Q: The target is a DUF306 domain-containing protein from Corynebacterium, possibly just one domain of it: MRRALPAASLLVLTACAPAPSWQVVSVRADEDLPATKMSPARVRIDDHSFAGTTGCADISGVYDGDTDVTLSQVQVGDPGDCAGWARHTHDQLTELIVDGAALHLTRPADYELVLVDADGRTVRLMR

The starting binder is an antibody Fv, numbered sequentially along each chain: VH: EVKLQESGPSLVKPSQTLSLTCSVTGDSISRGRWSWIRQFPGNRLEYMGFVNSRGSTRYNPSLKSRISITRDTSKNQYYLDLNSVTTEDTAVYYCANSQRPYWGQGTTVTVSS VL: DIELTQSPATLSVTPGNSVSISCRASQSLNKDDAILLLFWYQQKSHESPRLLIKYGSTLVSGIPSRFSGSGSGTDFTLSINSVETEDLAVYFCQQTYSYPKTFGGGTKLEIK

Folding the sequences together gives this model.
Amino acid sequence: MRRALPAASLLVLTACAPAPSWQVVSVRADEDLPATKMSPARVRIDDHSFAGTTGCADISGVYDGDTDVTLSQVQVGDPGDCAGWARHTHDQLTELIVDGAALHLTRPADYELVLVDADGRTVRLMR
Amino acid sequence: EVKLQESGPSLVKPSQTLSLTCSVTGDSISRGRWSWIRQFPGNRLEYMGFVNSRGSTRYNPSLKSRISITRDTSKNQYYLDLNSVTTEDTAVYYCANSQRPYWGQGTTVTVSS
Amino acid sequence: DIELTQSPATLSVTPGNSVSISCRASQSLNKDDAILLLFWYQQKSHESPRLLIKYGSTLVSGIPSRFSGSGSGTDFTLSINSVETEDLAVYFCQQTYSYPKTFGGGTKLEIK
Repeated sequence: MRRALPAASLLVLTACAPAPSWQVVSVRADEDLPATKMSPARVRIDDHSFAGTTGCADISGVYDGDTDVTLSQVQVGDPGDCAGWARHTHDQLTELIVDGAALHLTRPADYELVLVDADGRTVRLMR
Repeated sequence: EVKLQESGPSLVKPSQTLSLTCSVTGDSISRGRWSWIRQFPGNRLEYMGFVNSRGSTRYNPSLKSRISITRDTSKNQYYLDLNSVTTEDTAVYYCANSQRPYWGQGTTVTVSS
Repeated sequence: DIELTQSPATLSVTPGNSVSISCRASQSLNKDDAILLLFWYQQKSHESPRLLIKYGSTLVSGIPSRFSGSGSGTDFTLSINSVETEDLAVYFCQQTYSYPKTFGGGTKLEIK
């Protein structure tokens, strides 16, 4: 007697697609310094949480809201001896991404997120 | 709860330096931007400048080199110095933070001989 | 500096009626085509300003829904539908598009 076993291993089809990884492509948090450009900073954003790297340290937190977001539980690791563009990016990101920060989120395209604060300081993310 | 409280003299003579203190409780001034804003008689508001998390400053060009904003993170205070005042500097002076928007109650400074 | 011109300077209104306050900027305040760096404040007598509207039209949490903001580019409006006696205040627009930040001259709302 032959028993066909269903491909029950395909029940992993409920496996979540990885949360999108967003590259930080621009940060302007200090008008007297050049905006960052190409940087190793990246974050995953999933269901009101984010986690990633500044290029110098781990960064994570949660947010509430959709377009008018408030950050909480923001944690930033020790950047150590990090220097150069990576440190420049880290310093500008951590100026804006702080516990309790109020930011305005826009989505100019499916592949683009822009965060802005009341002072017009910006973080642009792409995937 | 974050609270900003201005303090300093209410009367300053022309040509002197106006010096004010903002005392902050409930948040650390080592993070964010900490500003001074003033309101003249007749309601006009003027943004004066800020000090940021690294101690860097940016000032309204209208105040030229008369303005200085400094801080003392160990006291959780930041300061306004405005040199060579005239009667046109008579205003209510506010300390403020725009990131979680907070304004102090304001302190009235009169410049008069 | 970006100039913000508010009109009218003074407004008198009977409670229950609606009003509009205009703010005109000397240049466009659109950041990245989608973000308006214009804000509206309310200041009651003997108080510091209170933020009502951010980014041109986003109502601040806890502010009554009778307040709304609209406009883009250089022309912005604060609307108060069904004015209440507690709305007696001076209203200011503010831009943060360009340094230095600047405020409009204010509009005094009086209640008849």

What is the site like?

A: It is rich in acids, including the target's D30, E31, D32 and D119 in loops and E95 in a helix. Nearby strands present H104, V114 and V116. All structures and binding effects here are inferred by computation, not observed.

Q: What does R to N at heavy position 58 do?

A: Predicted affinity decreases. In CDR-H2, the arginine lies against the target's E31 and forms a salt bridge with its D32. Asparagine, shorter and neutral, holds no lasting contact, so reach and charge probably matter here.

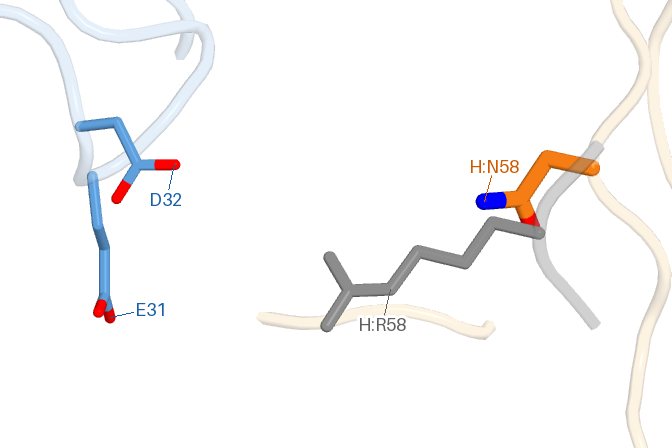
Heavy R to N at position 58 near the target's E31 and D32, with the old side chain gray, the new orange and target residues blue. In every panel, a dashed line is a polar contact in that particular model; only those that persist from model to model count as bonds in the text.

Q: What about R to V at heavy 33, with S to P at heavy 98?

A: The modelled interface deteriorates sharply, with no reliable placement of the antibody. Heavy R33 normally bridges the target's E31 and D119, while heavy S98 hydrogen-bonds to D119. Neither new side chain can do that, though either could be responsible.

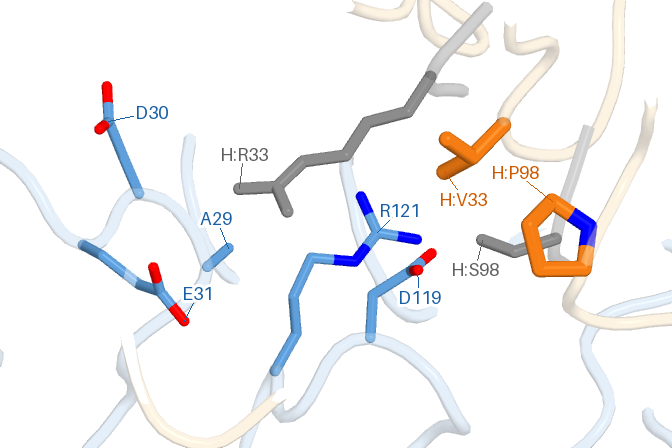
Heavy R to V at 33 and S to P at 98, with the target's A29, D30, E31, D119 and R121.

Q: And R to S at heavy 54, with F to M at light 39?

A: Predicted affinity decreases. Serine gives up the arginine's salt bridges to the target's D30 and E95, whereas methionine still meets its A118. The lost charge is the likelier cause.

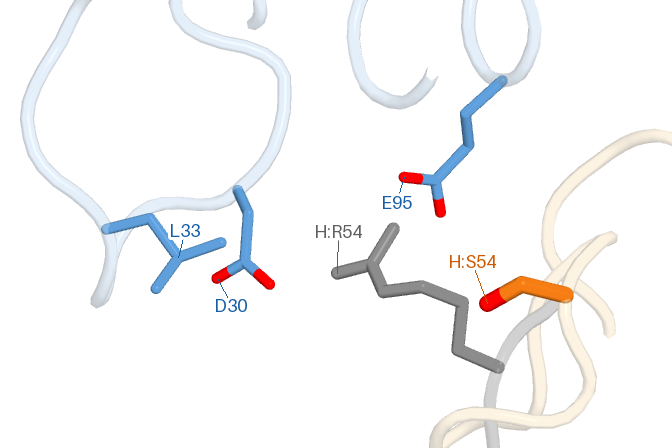
Heavy R to S at 54, with the target's D30, L33 and E95.

Q: Suppose the light chain takes F to W at 39 and K to R at 101?

A: The modelled interface deteriorates. Tryptophan still touches the target's A118, and arginine keeps the salt bridge to its D119 but loses lysine's snug fit there. Light Y55 also slips off the target's V116. Extra bulk may disturb the fit.

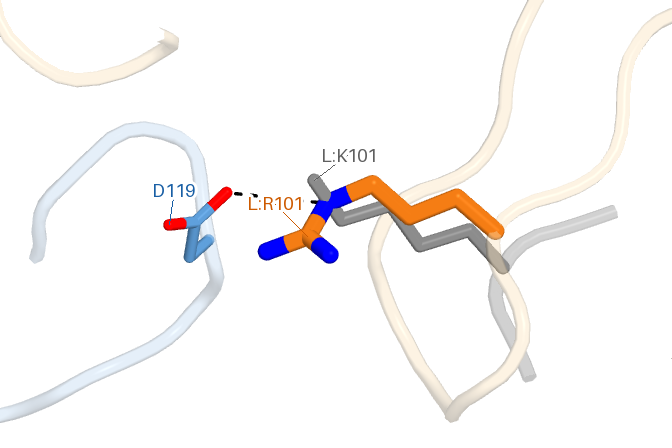
Light K to R at 101, with the target's D119.

Q: How do R to E at heavy 100 and L to T at light 37 fare?

A: Predicted affinity decreases. The arginine rests on the target's G100 and the leucine on its G120, but their replacements only graze the surface. Heavy R33 also loses its bridge to the target's E31. Reversing a charge beside an acidic site may contribute.

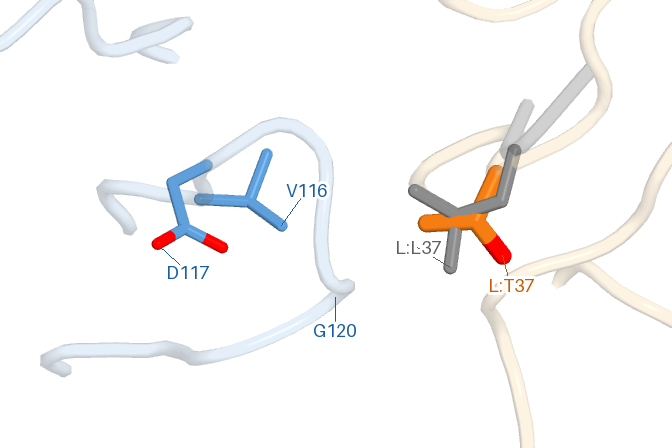
Light L to T at 37, with the target's V116, D117 and G120.

Q: What follows from G to L at heavy 32?

A: The modelled interface improves, and this becomes the working design. Glycine in CDR-H1 hardly reaches the target's E95, while leucine settles against its V98, plausibly burying nonpolar surface.

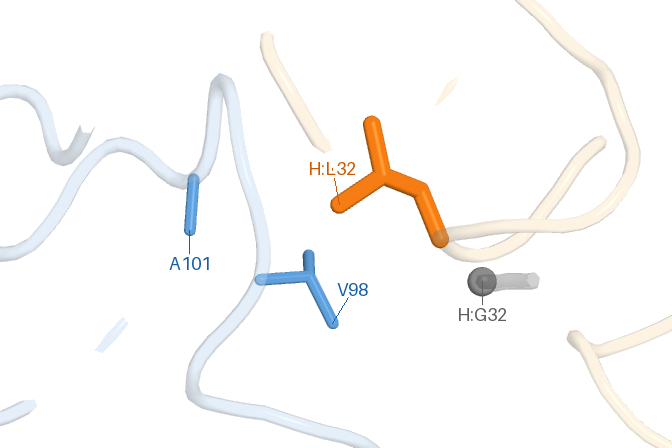
Heavy G to L at 32, with the target's V98 and A101.

Q: Next, S to R at heavy 53 and R to Y at heavy 58?

A: Predicted affinity decreases steeply, and the complex becomes uncertain. Tyrosine cannot replace heavy R58's salt bridges to the target's E31 and D32, echoing the first round. Arginine might also crowd the spot where serine skims the target's E95.

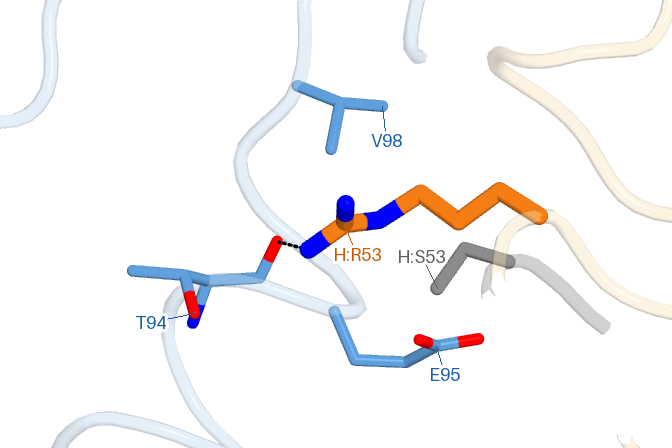
Heavy S to R at 53, with the target's T94, E95 and V98.

Q: What about R to N at heavy 31, with S to N at heavy 98?

A: The modelled interface improves, and both changes join the working design. Heavy N31 still touches the target's V98, though arginine's bond to the D99 backbone goes. Heavy N98 hydrogen-bonds to the target's D119, which serine by now only brushes. Heavy R54 also gains a bond to the target's T94. Neither change can be credited alone.

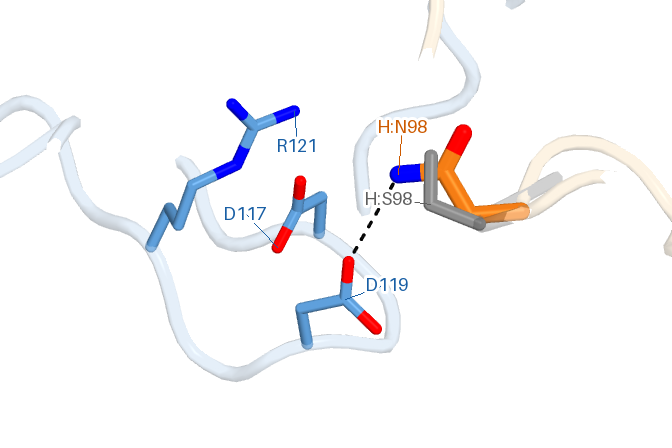
Heavy S to N at 98, with the target's D117, D119 and R121.

Q: And K to N at light 31, with L to A at light 37?

A: Predicted affinity decreases. Both CDR-L1 positions lose touch with the target: lysine's contact is faint anyway, but leucine leans on G120. Alanine may be too short. Heavy Q99 also loses its hold on the target's G100.

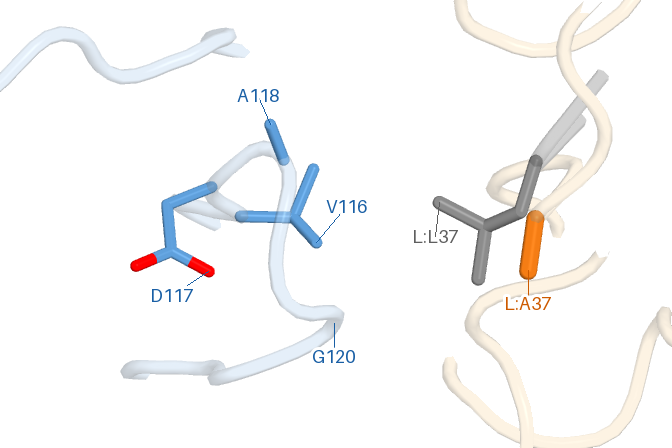
Light L to A at 37, with the target's V116, D117, A118 and G120.

Q: How about L to Y at heavy 32 and Q to D at heavy 99?

A: The modelled interface deteriorates greatly, leaving no trustworthy arrangement. Both original residues sit against the target's G100, the glutamine bonding to its backbone. Tyrosine may be too large, and aspartate cannot donate that hydrogen bond.

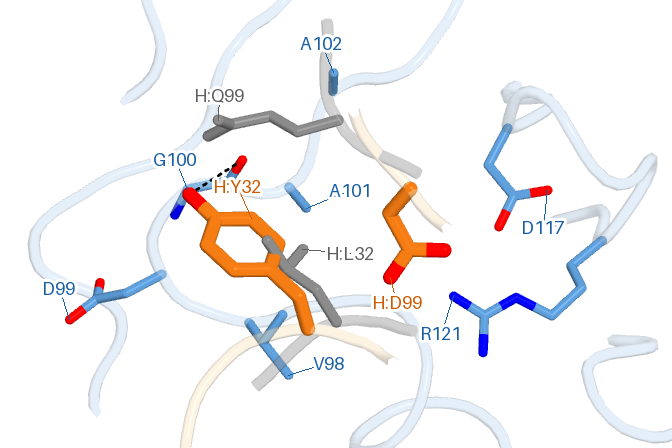
Heavy L to Y at 32 and Q to D at 99, with the target's V98 through A102, D117 and R121.

Q: What happens with L to V at light 37 and T to V at light 58?

A: Predicted affinity increases, and the working design takes both. Light V58 nestles against the target's H104, which threonine scarcely touches, and light K31 gains a bond to the target's G120 backbone. Light V37 makes less contact than leucine, much as threonine does, so position 58 is the more plausible contributor, though it is not isolated.

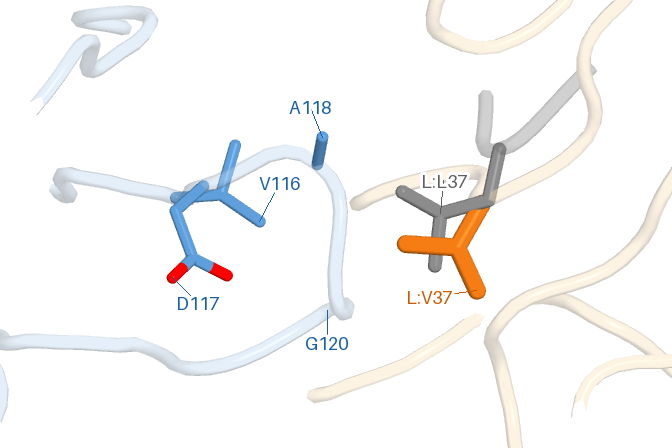
Light L to V at 37, with the target's V116, D117, A118 and G120.

Q: Then Q to P at heavy 99, with Y to I at light 55?

A: The modelled interface deteriorates markedly. The CDR-L2 tyrosine covers the target's H104, V116 and D117 and hydrogen-bonds to the backbone from V116 to A118. Isoleucine keeps only the H104 contact. Proline touches the target's A102 but forfeits the bond to G100. These lost backbone bonds probably explain much of the drop.

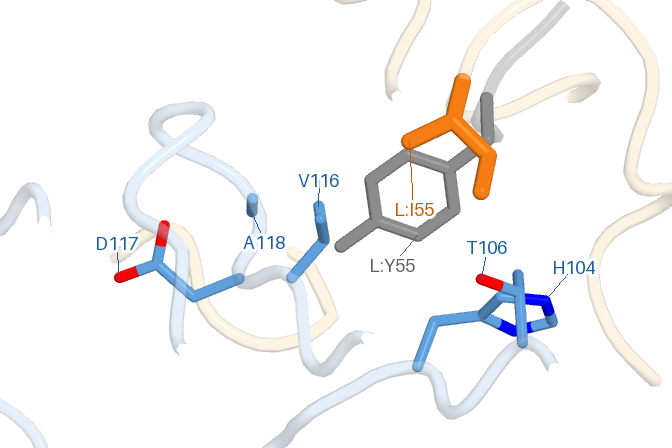
Light Y to I at 55, with the target's H104, T106, V116, D117 and A118.

Q: And N to D at heavy 98, with F to L at light 39?

A: Predicted affinity decreases drastically, and no binding position is convincing. Aspartate would put a negative charge where asparagine bonds to the target's D119, inviting repulsion. Leucine also removes the ring touching the target's A118.

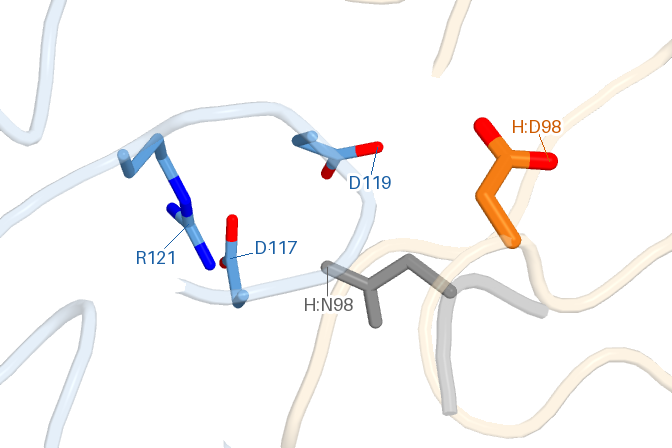
Heavy N to D at 98, with the target's D117, D119 and R121.

Q: What about K to N at light 31, with T to S at light 96?

A: Predicted affinity is essentially unchanged, so the working design stays. Light N31 bonds to the target's T122 instead of its G120 backbone, and serine keeps threonine's bond to the A118 backbone with less packing. This hints that alanine, rather than asparagine, causes the drop in the ninth round.

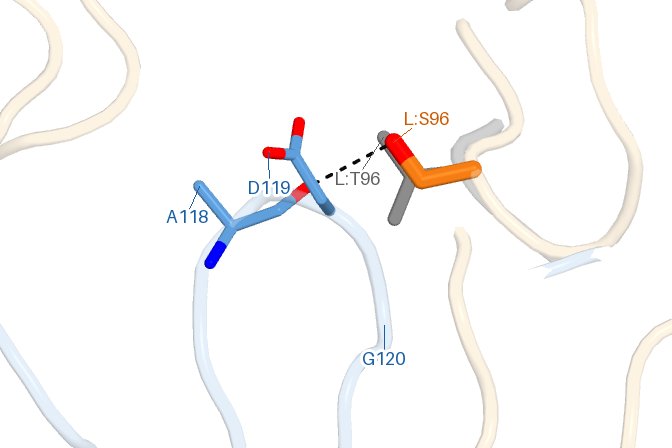
Light T to S at 96, with the target's A118, D119 and G120.

Q: Which design is best overall?

A: The one from the eleventh round, with predicted affinity far above the start and a confidently modelled interface. It carries heavy N31, L32 and N98 and light V37 and V58: VH: EVKLQESGPSLVKPSQTLSLTCSVTGDSISNLRWSWIRQFPGNRLEYMGFVNSRGSTRYNPSLKSRISITRDTSKNQYYLDLNSVTTEDTAVYYCANNQRPYWGQGTTVTVSS VL: DIELTQSPATLSVTPGNSVSISCRASQSLNKDDAILVLFWYQQKSHESPRLLIKYGSVLVSGIPSRFSGSGSGTDFTLSINSVETEDLAVYFCQQTYSYPKTFGGGTKLEIK

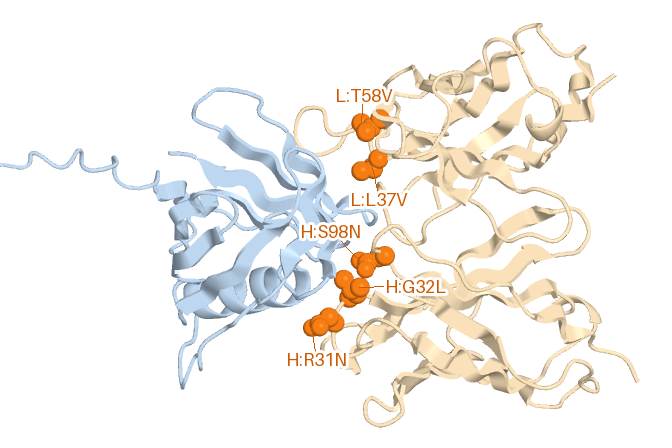
The final complex, with the target pale blue, the binder pale orange and side chains that differ from the start as orange spheres.

Q: What does this target want from a binder?

A: The predictions favor arginines at heavy 33, 54 and 58 and lysine at light 101, facing the target's E31, D32, E95 and D119. They favor neutral hydrogen-bond donors at heavy 98 and 99, for the target's D119 and G100, and tyrosine at light 55 along its V116 to A118 backbone. Moderate nonpolar side chains suit heavy 32, near the target's V98 to A101, and probably light 58, against its H104.

They argue against removing those arginines, adding acids or proline at heavy 98 and 99, or acid at heavy 100, and replacing light F39 or Y55. Most of these warnings rest on paired changes, so individual blame remains uncertain.